Client: Which surface of the target does this nanobody cover?

Consultant: A largely helical face of a Lactococcus excisionase, with hydrophobic residues flanked by acidic loops. The structures and all effects on binding are computed predictions, not laboratory measurements.

Client: Here is the target: MDINNFPDKLFTKKQLLEKFFPAIHKSTLERYMRDINKNDDFKEIISRPTSQMTLINAKGFFLYLKYKESQLHK

And the starting nanobody: QVQLVESGGGLVQAGGSLRLSCAASGFAVRDKPMAWFRRAPGKEREFVAAIAGRSGFAFYTDSVKGRFTISRDHAKNTVSLQMNSLRPEDTAVYYCATFRNGRPGAYWGQGTRVTVSA

Numbering is sequential along each chain. In the binder's CDR3, Gly102 grazes target Asp8, Asn57, Lys59, Gly60 and Leu63. Does Gly102→Arg bind better?

Consultant: No, it is predicted to bind worse, and no reliable pose emerges. Arginine probably lacks room there.

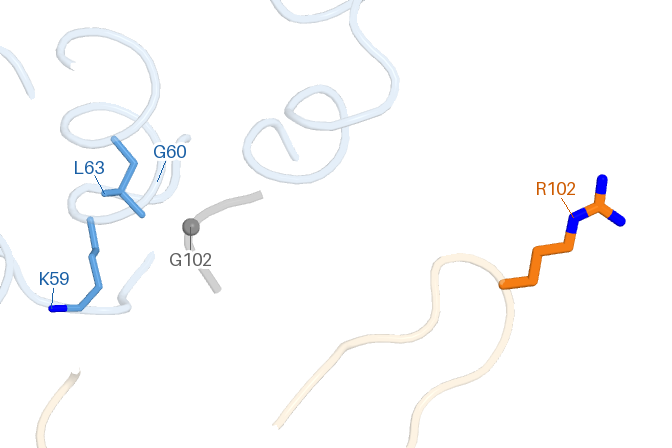
Gly102→Arg laid onto the reference pose near target Lys59, Gly60 and Leu63, with the old residue gray, the new orange and the target blue. These views use one predicted model apiece and draw its polar contacts as dashes; only those that persist from model to model count as bonds in the text.

Client: Binder Pro104 just brushes target Asp8. Would Pro104→Gly hold on more firmly?

Consultant: Yes, more firmly in the prediction, so this becomes the reference. Glycine also only brushes Asp8, so contacts don't explain the gain. Removing proline's rigid ring may let CDR3 settle better.

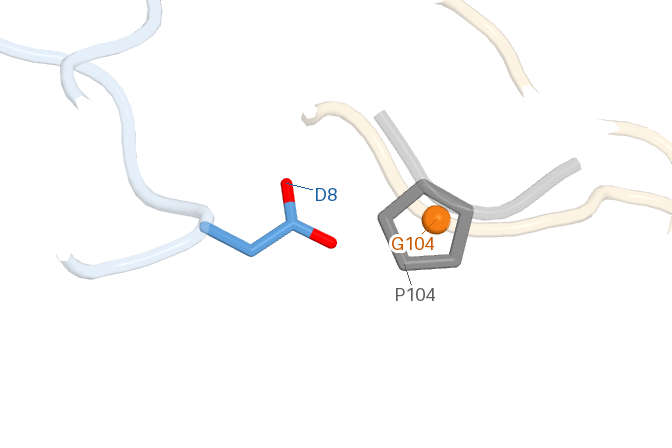
Pro104→Gly beside target Asp8.

Client: Binder Asn101 now has only a glancing contact with target Ile45. Any benefit from Asn101→Arg?

Consultant: None; it is a predicted liability, and the reference stays. The pose is too uncertain to read contacts from, though this loop may struggle to accommodate the longer side chain.

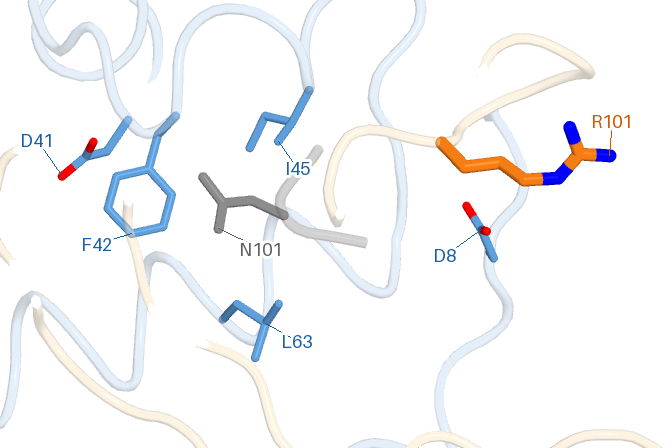
Asn101→Arg laid onto the reference pose near target Asp8, Asp41, Phe42, Ile45 and Leu63.

Client: Gly105, also in CDR3, makes no lasting target contact. Is Gly105→Phe harmful or helpful?

Consultant: Helpful, by a large predicted margin, and it is carried forward. Phenylalanine rests against target Asp8 and makes a backbone hydrogen bond to it, while binder Phe99 gains contact with target Glu44. The ring likely adds packing and steadies a flexible stretch.

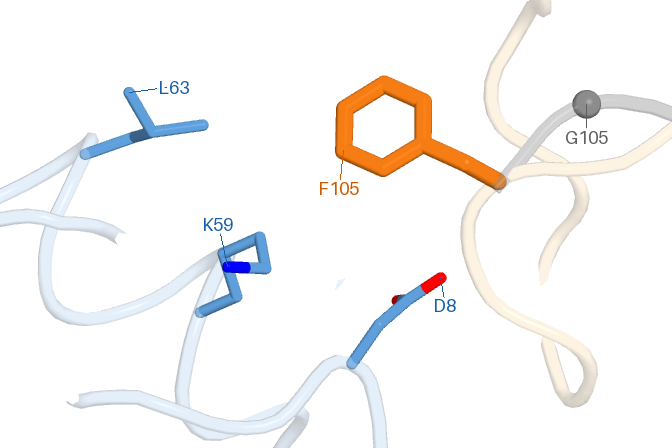
Gly105→Phe with target Asp8, Lys59 and Leu63.

Client: In CDR2, Ala52 sits against target Asp41. Does the nanobody bind better with Ala52→Arg?

Consultant: No, predicted binding is far worse. Arginine hydrogen-bonds to the Asp41 backbone and meets target Phe42, but its bulk probably disturbs a close fit that suits alanine.

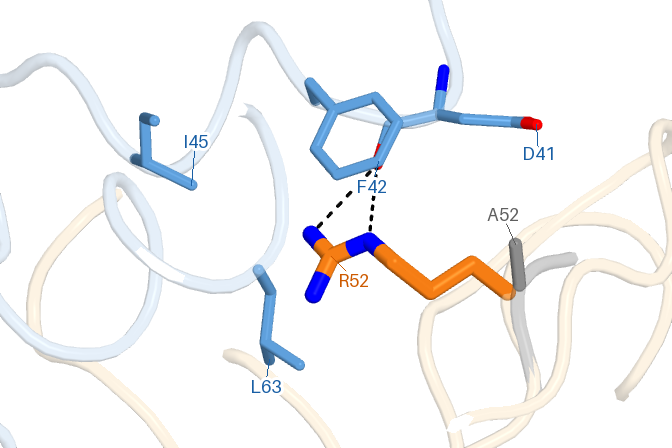
Ala52→Arg with target Asp41, Phe42, Ile45 and Leu63.

Client: Binder Ser55 hydrogen-bonds to target Asp41 through both backbone and side chain. Would Ser55→Tyr grip more firmly?

Consultant: No, less firmly, as modelled. Tyrosine finds no stable partner. Binder Ala52 shifts from target Asp41 to Phe42, while binder Pro33 and Ala50 pick up target Asp41 and Leu63, respectively. That packing apparently cannot replace serine's bonds.

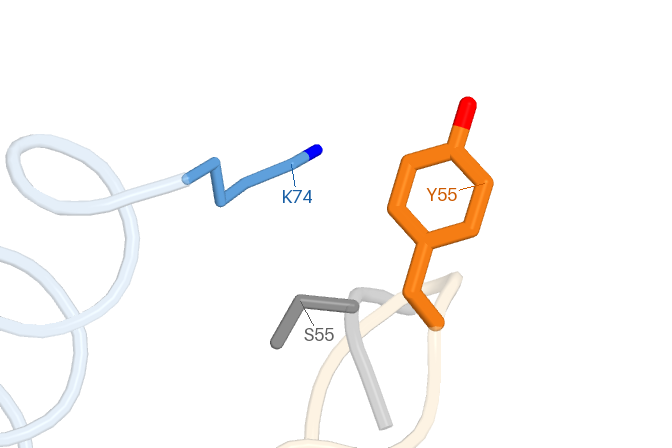
Ser55→Tyr near target Lys74, with the reference binder laid onto the variant's pose.

Client: In the current reference, binder Asn101 lies against target Glu44. Any benefit from Asn101→Arg here?

Consultant: Yes, a predicted benefit, making this the reference. Arginine hydrogen-bonds to the backbones of target Lys43 and Ile46, makes a backbone hydrogen bond with Glu44, and lies along Glu44 and Ser47. Only binder Phe105 distinguishes this variant from the earlier Arg101 one, so it probably positions the loop for arginine to fit. A change can depend on its neighbours.

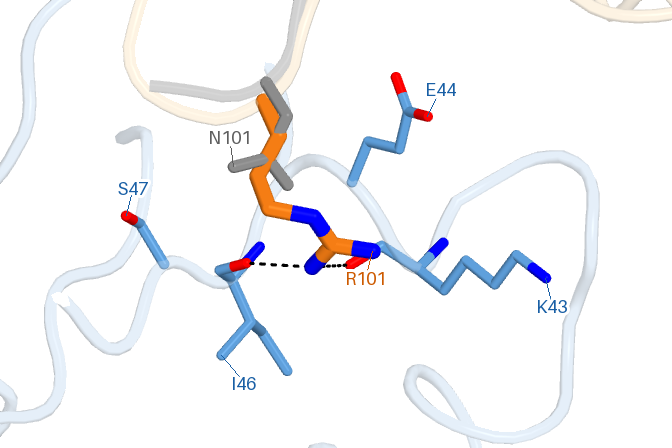
Asn101→Arg with target Lys43, Glu44, Ile46 and Ser47.

Client: Binder Phe105 has packing and a backbone bond with target Asp8. Is Phe105→Tyr harmful or helpful?

Consultant: Neither; the prediction is roughly neutral, so phenylalanine stays. Tyrosine keeps both contacts, and its hydroxyl seems to add nothing.

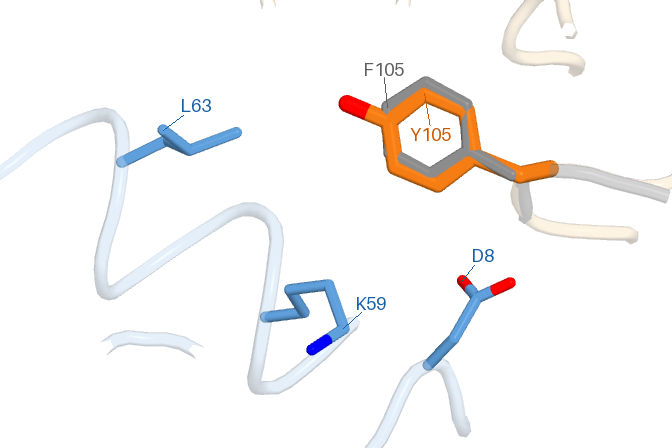
Phe105→Tyr with target Asp8, Lys59 and Leu63.

Client: At that same contact with Asp8, does Phe105→Trp bind better?

Consultant: No, computed binding is about the same, and the reference stands. Tryptophan preserves both contacts too, suggesting that having an aromatic ring matters more than its size.

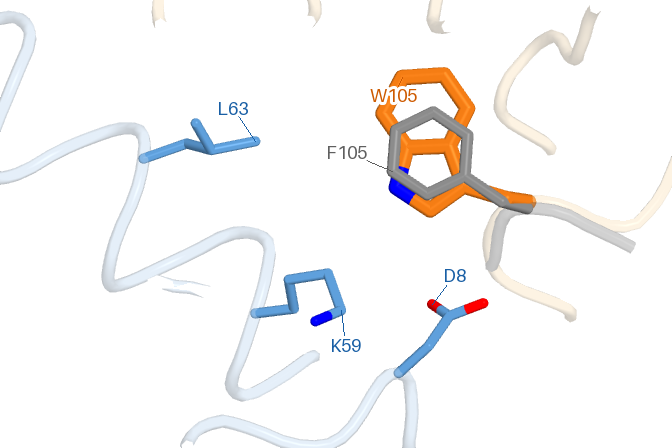
Phe105→Trp with target Asp8, Lys59 and Leu63.

Client: Phe99 in CDR3 nestles against target Glu44, Ile45 and Asn57. Would Phe99→His hold more firmly?

Consultant: No, a looser hold is expected. Histidine only skims Glu44 and Ile45. Binder Arg101 loses its bonds to target Lys43 and Ile46, and binder Lys32 its salt bridge to Glu44. The larger, more hydrophobic ring likely supports this whole cluster.

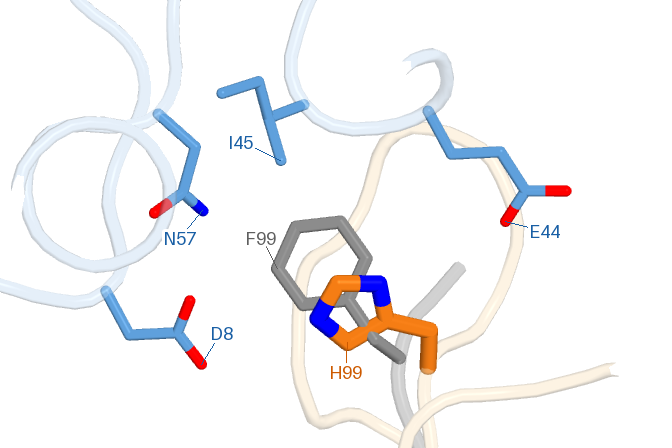
Phe99→His with target Asp8, Glu44, Ile45 and Asn57.

Client: Lys32, in CDR1, makes that salt bridge to target Glu44. Any benefit from Lys32→Asn?

Consultant: No benefit and no harm are predicted, so lysine remains. Asparagine has no persistent contact, which suggests the bridge contributes little, as is common for charge pairs exposed to water.

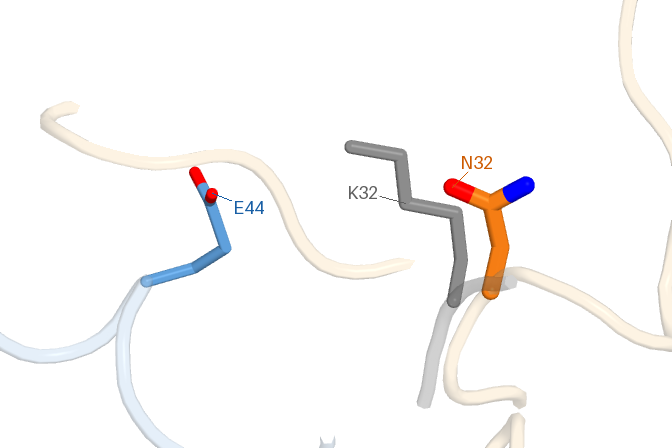
Lys32→Asn with target Glu44.

Client: Gly53 in CDR2 makes a backbone hydrogen bond to target Asp41. Does Gly53→Tyr harm or help the complex?

Consultant: Neither, by the prediction, and it isn't kept. Tyrosine retains that bond, leans on target Asp40 and hydrogen-bonds to its backbone. Binder Arg54 trades packing against Asp41 for packing and a salt bridge with Asp40. Gains and losses may cancel.

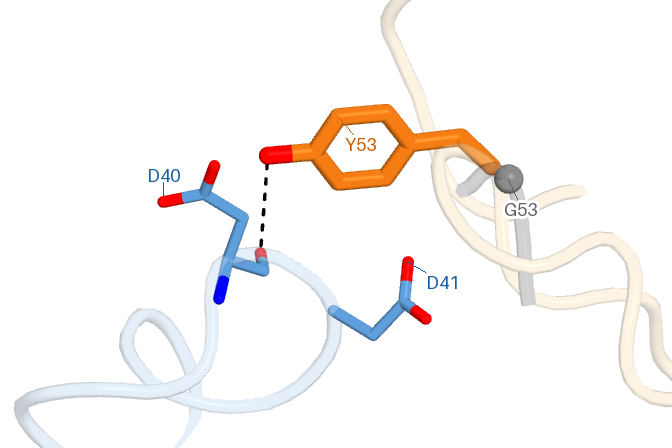
Gly53→Tyr with target Asp40 and Asp41.

Client: Binder Arg54 rests on target Asp41 and makes a backbone bond to it. Is binding better with Arg54→His?

Consultant: No, it is modelled as about the same, so arginine stays. Histidine keeps both contacts and also reaches target Asp40. A full positive charge seems unnecessary here.

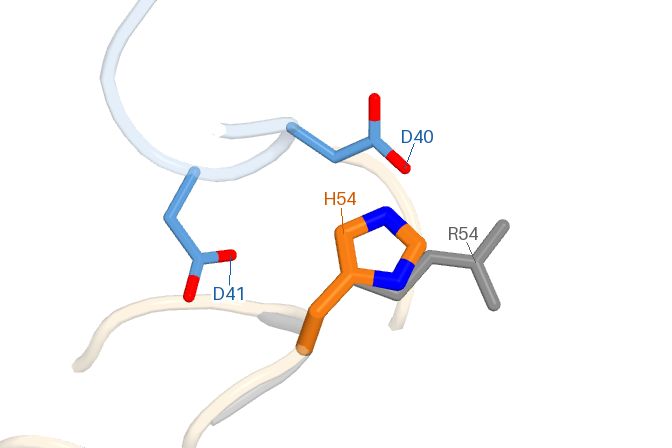
Arg54→His with target Asp40 and Asp41.

Client: Back to binder Ser55 and its hydrogen bonds to target Asp41. Would Ser55→Asn give a firmer hold?

Consultant: No, a weaker one is predicted. Asparagine merely grazes target Tyr67 and Gln71. Binder Pro33, Ala50 and Ala52 shift contacts as they do with tyrosine, and Arg54 loses Asp41 too. Even a modest polar replacement apparently cannot match the short hydroxyl's geometry.

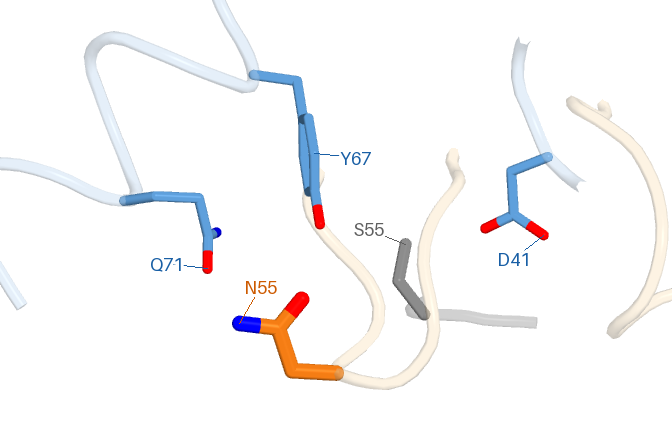
Ser55→Asn with target Asp41, Tyr67 and Gln71.

Client: Where binder Arg54 meets target Asp41, is there any benefit from Arg54→Lys?

Consultant: No predicted benefit or harm, leaving the reference as it is. Lysine packs against target Asp40 and forms a salt bridge with it, keeping the backbone bond to Asp41. Arginine, histidine and lysine all share that bond, which may explain their similar results.

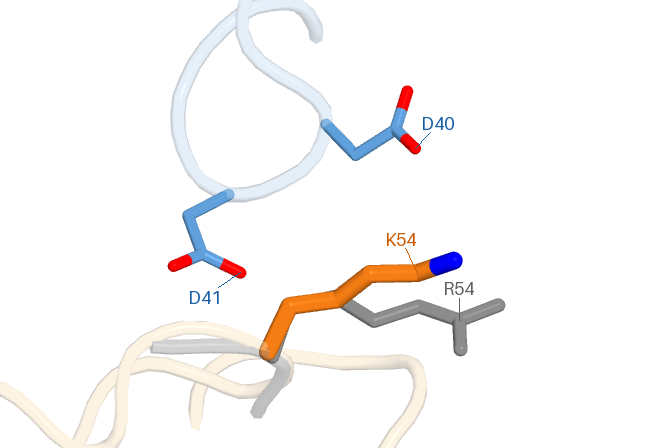
Arg54→Lys with target Asp40 and Asp41.

Client: Binder Phe105 lies against the target's acidic Asp8. Is Phe105→Arg harmful or helpful?

Consultant: Harmful, with a large predicted loss. Despite its opposite charge, arginine holds neither Asp8 nor any other target residue. Binder Lys32 loses its bridge to target Glu44, Arg54 its packing against Asp41, and Phe59 its contact with Lys66. Binder Arg101 gains a salt bridge to Glu44 and Arg103 meets target Pro49, without making up the loss. The ring probably helps seat the whole nanobody.

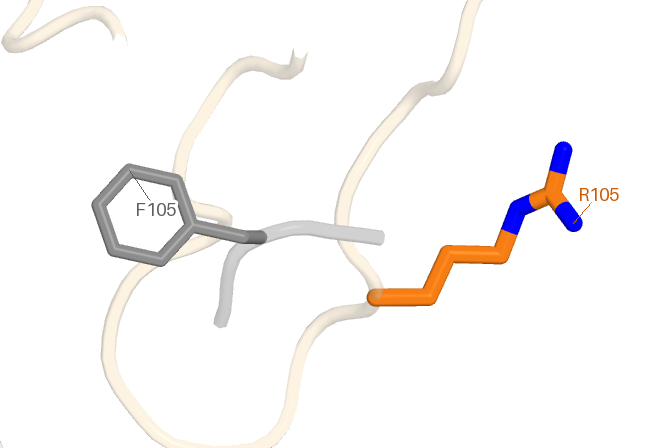
Phe105→Arg, with the reference binder laid onto the variant's pose and no target residue near enough to draw.

Client: Which design comes out best overall?

Consultant: Asn101→Arg + Pro104→Gly + Gly105→Phe, which has a confidently modelled interface and is predicted to bind far better than the start. Its sequence is: QVQLVESGGGLVQAGGSLRLSCAASGFAVRDKPMAWFRRAPGKEREFVAAIAGRSGFAFYTDSVKGRFTISRDHAKNTVSLQMNSLRPEDTAVYYCATFRRGRGFAYWGQGTRVTVSA

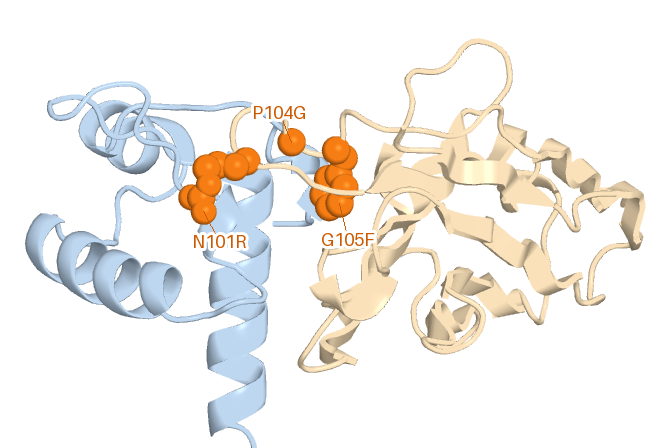
The whole final complex, with the target pale blue, the binder pale orange and the side chains that differ from the start as orange spheres.

Client: So what does this target want from a binder?

Consultant: In CDR3, the predictions favor an aromatic ring at 105 against target Asp8, phenylalanine at 99 against Glu44 and Ile45, and glycine at 102 and 104. With Phe105 present, they favor arginine at 101, reaching the target's backbone. In CDR2, they favor small residues around target Asp41: alanine at 52 and serine at 55.

Binder Phe47, Phe57 and Phe59 cover the target's helices, and binder Thr61 and Asp62 meet its N-terminal end, though no variant tests them. Binder positions 32, 53 and 54 tolerate the changes tried without a predicted gain.

The predictions argue against enlarging binder residues 52, 55 or 102, putting histidine at 99, or trading the ring at 105 for arginine. Acidic residues nearby are not reason enough to add positive charge; the side chain also has to fit.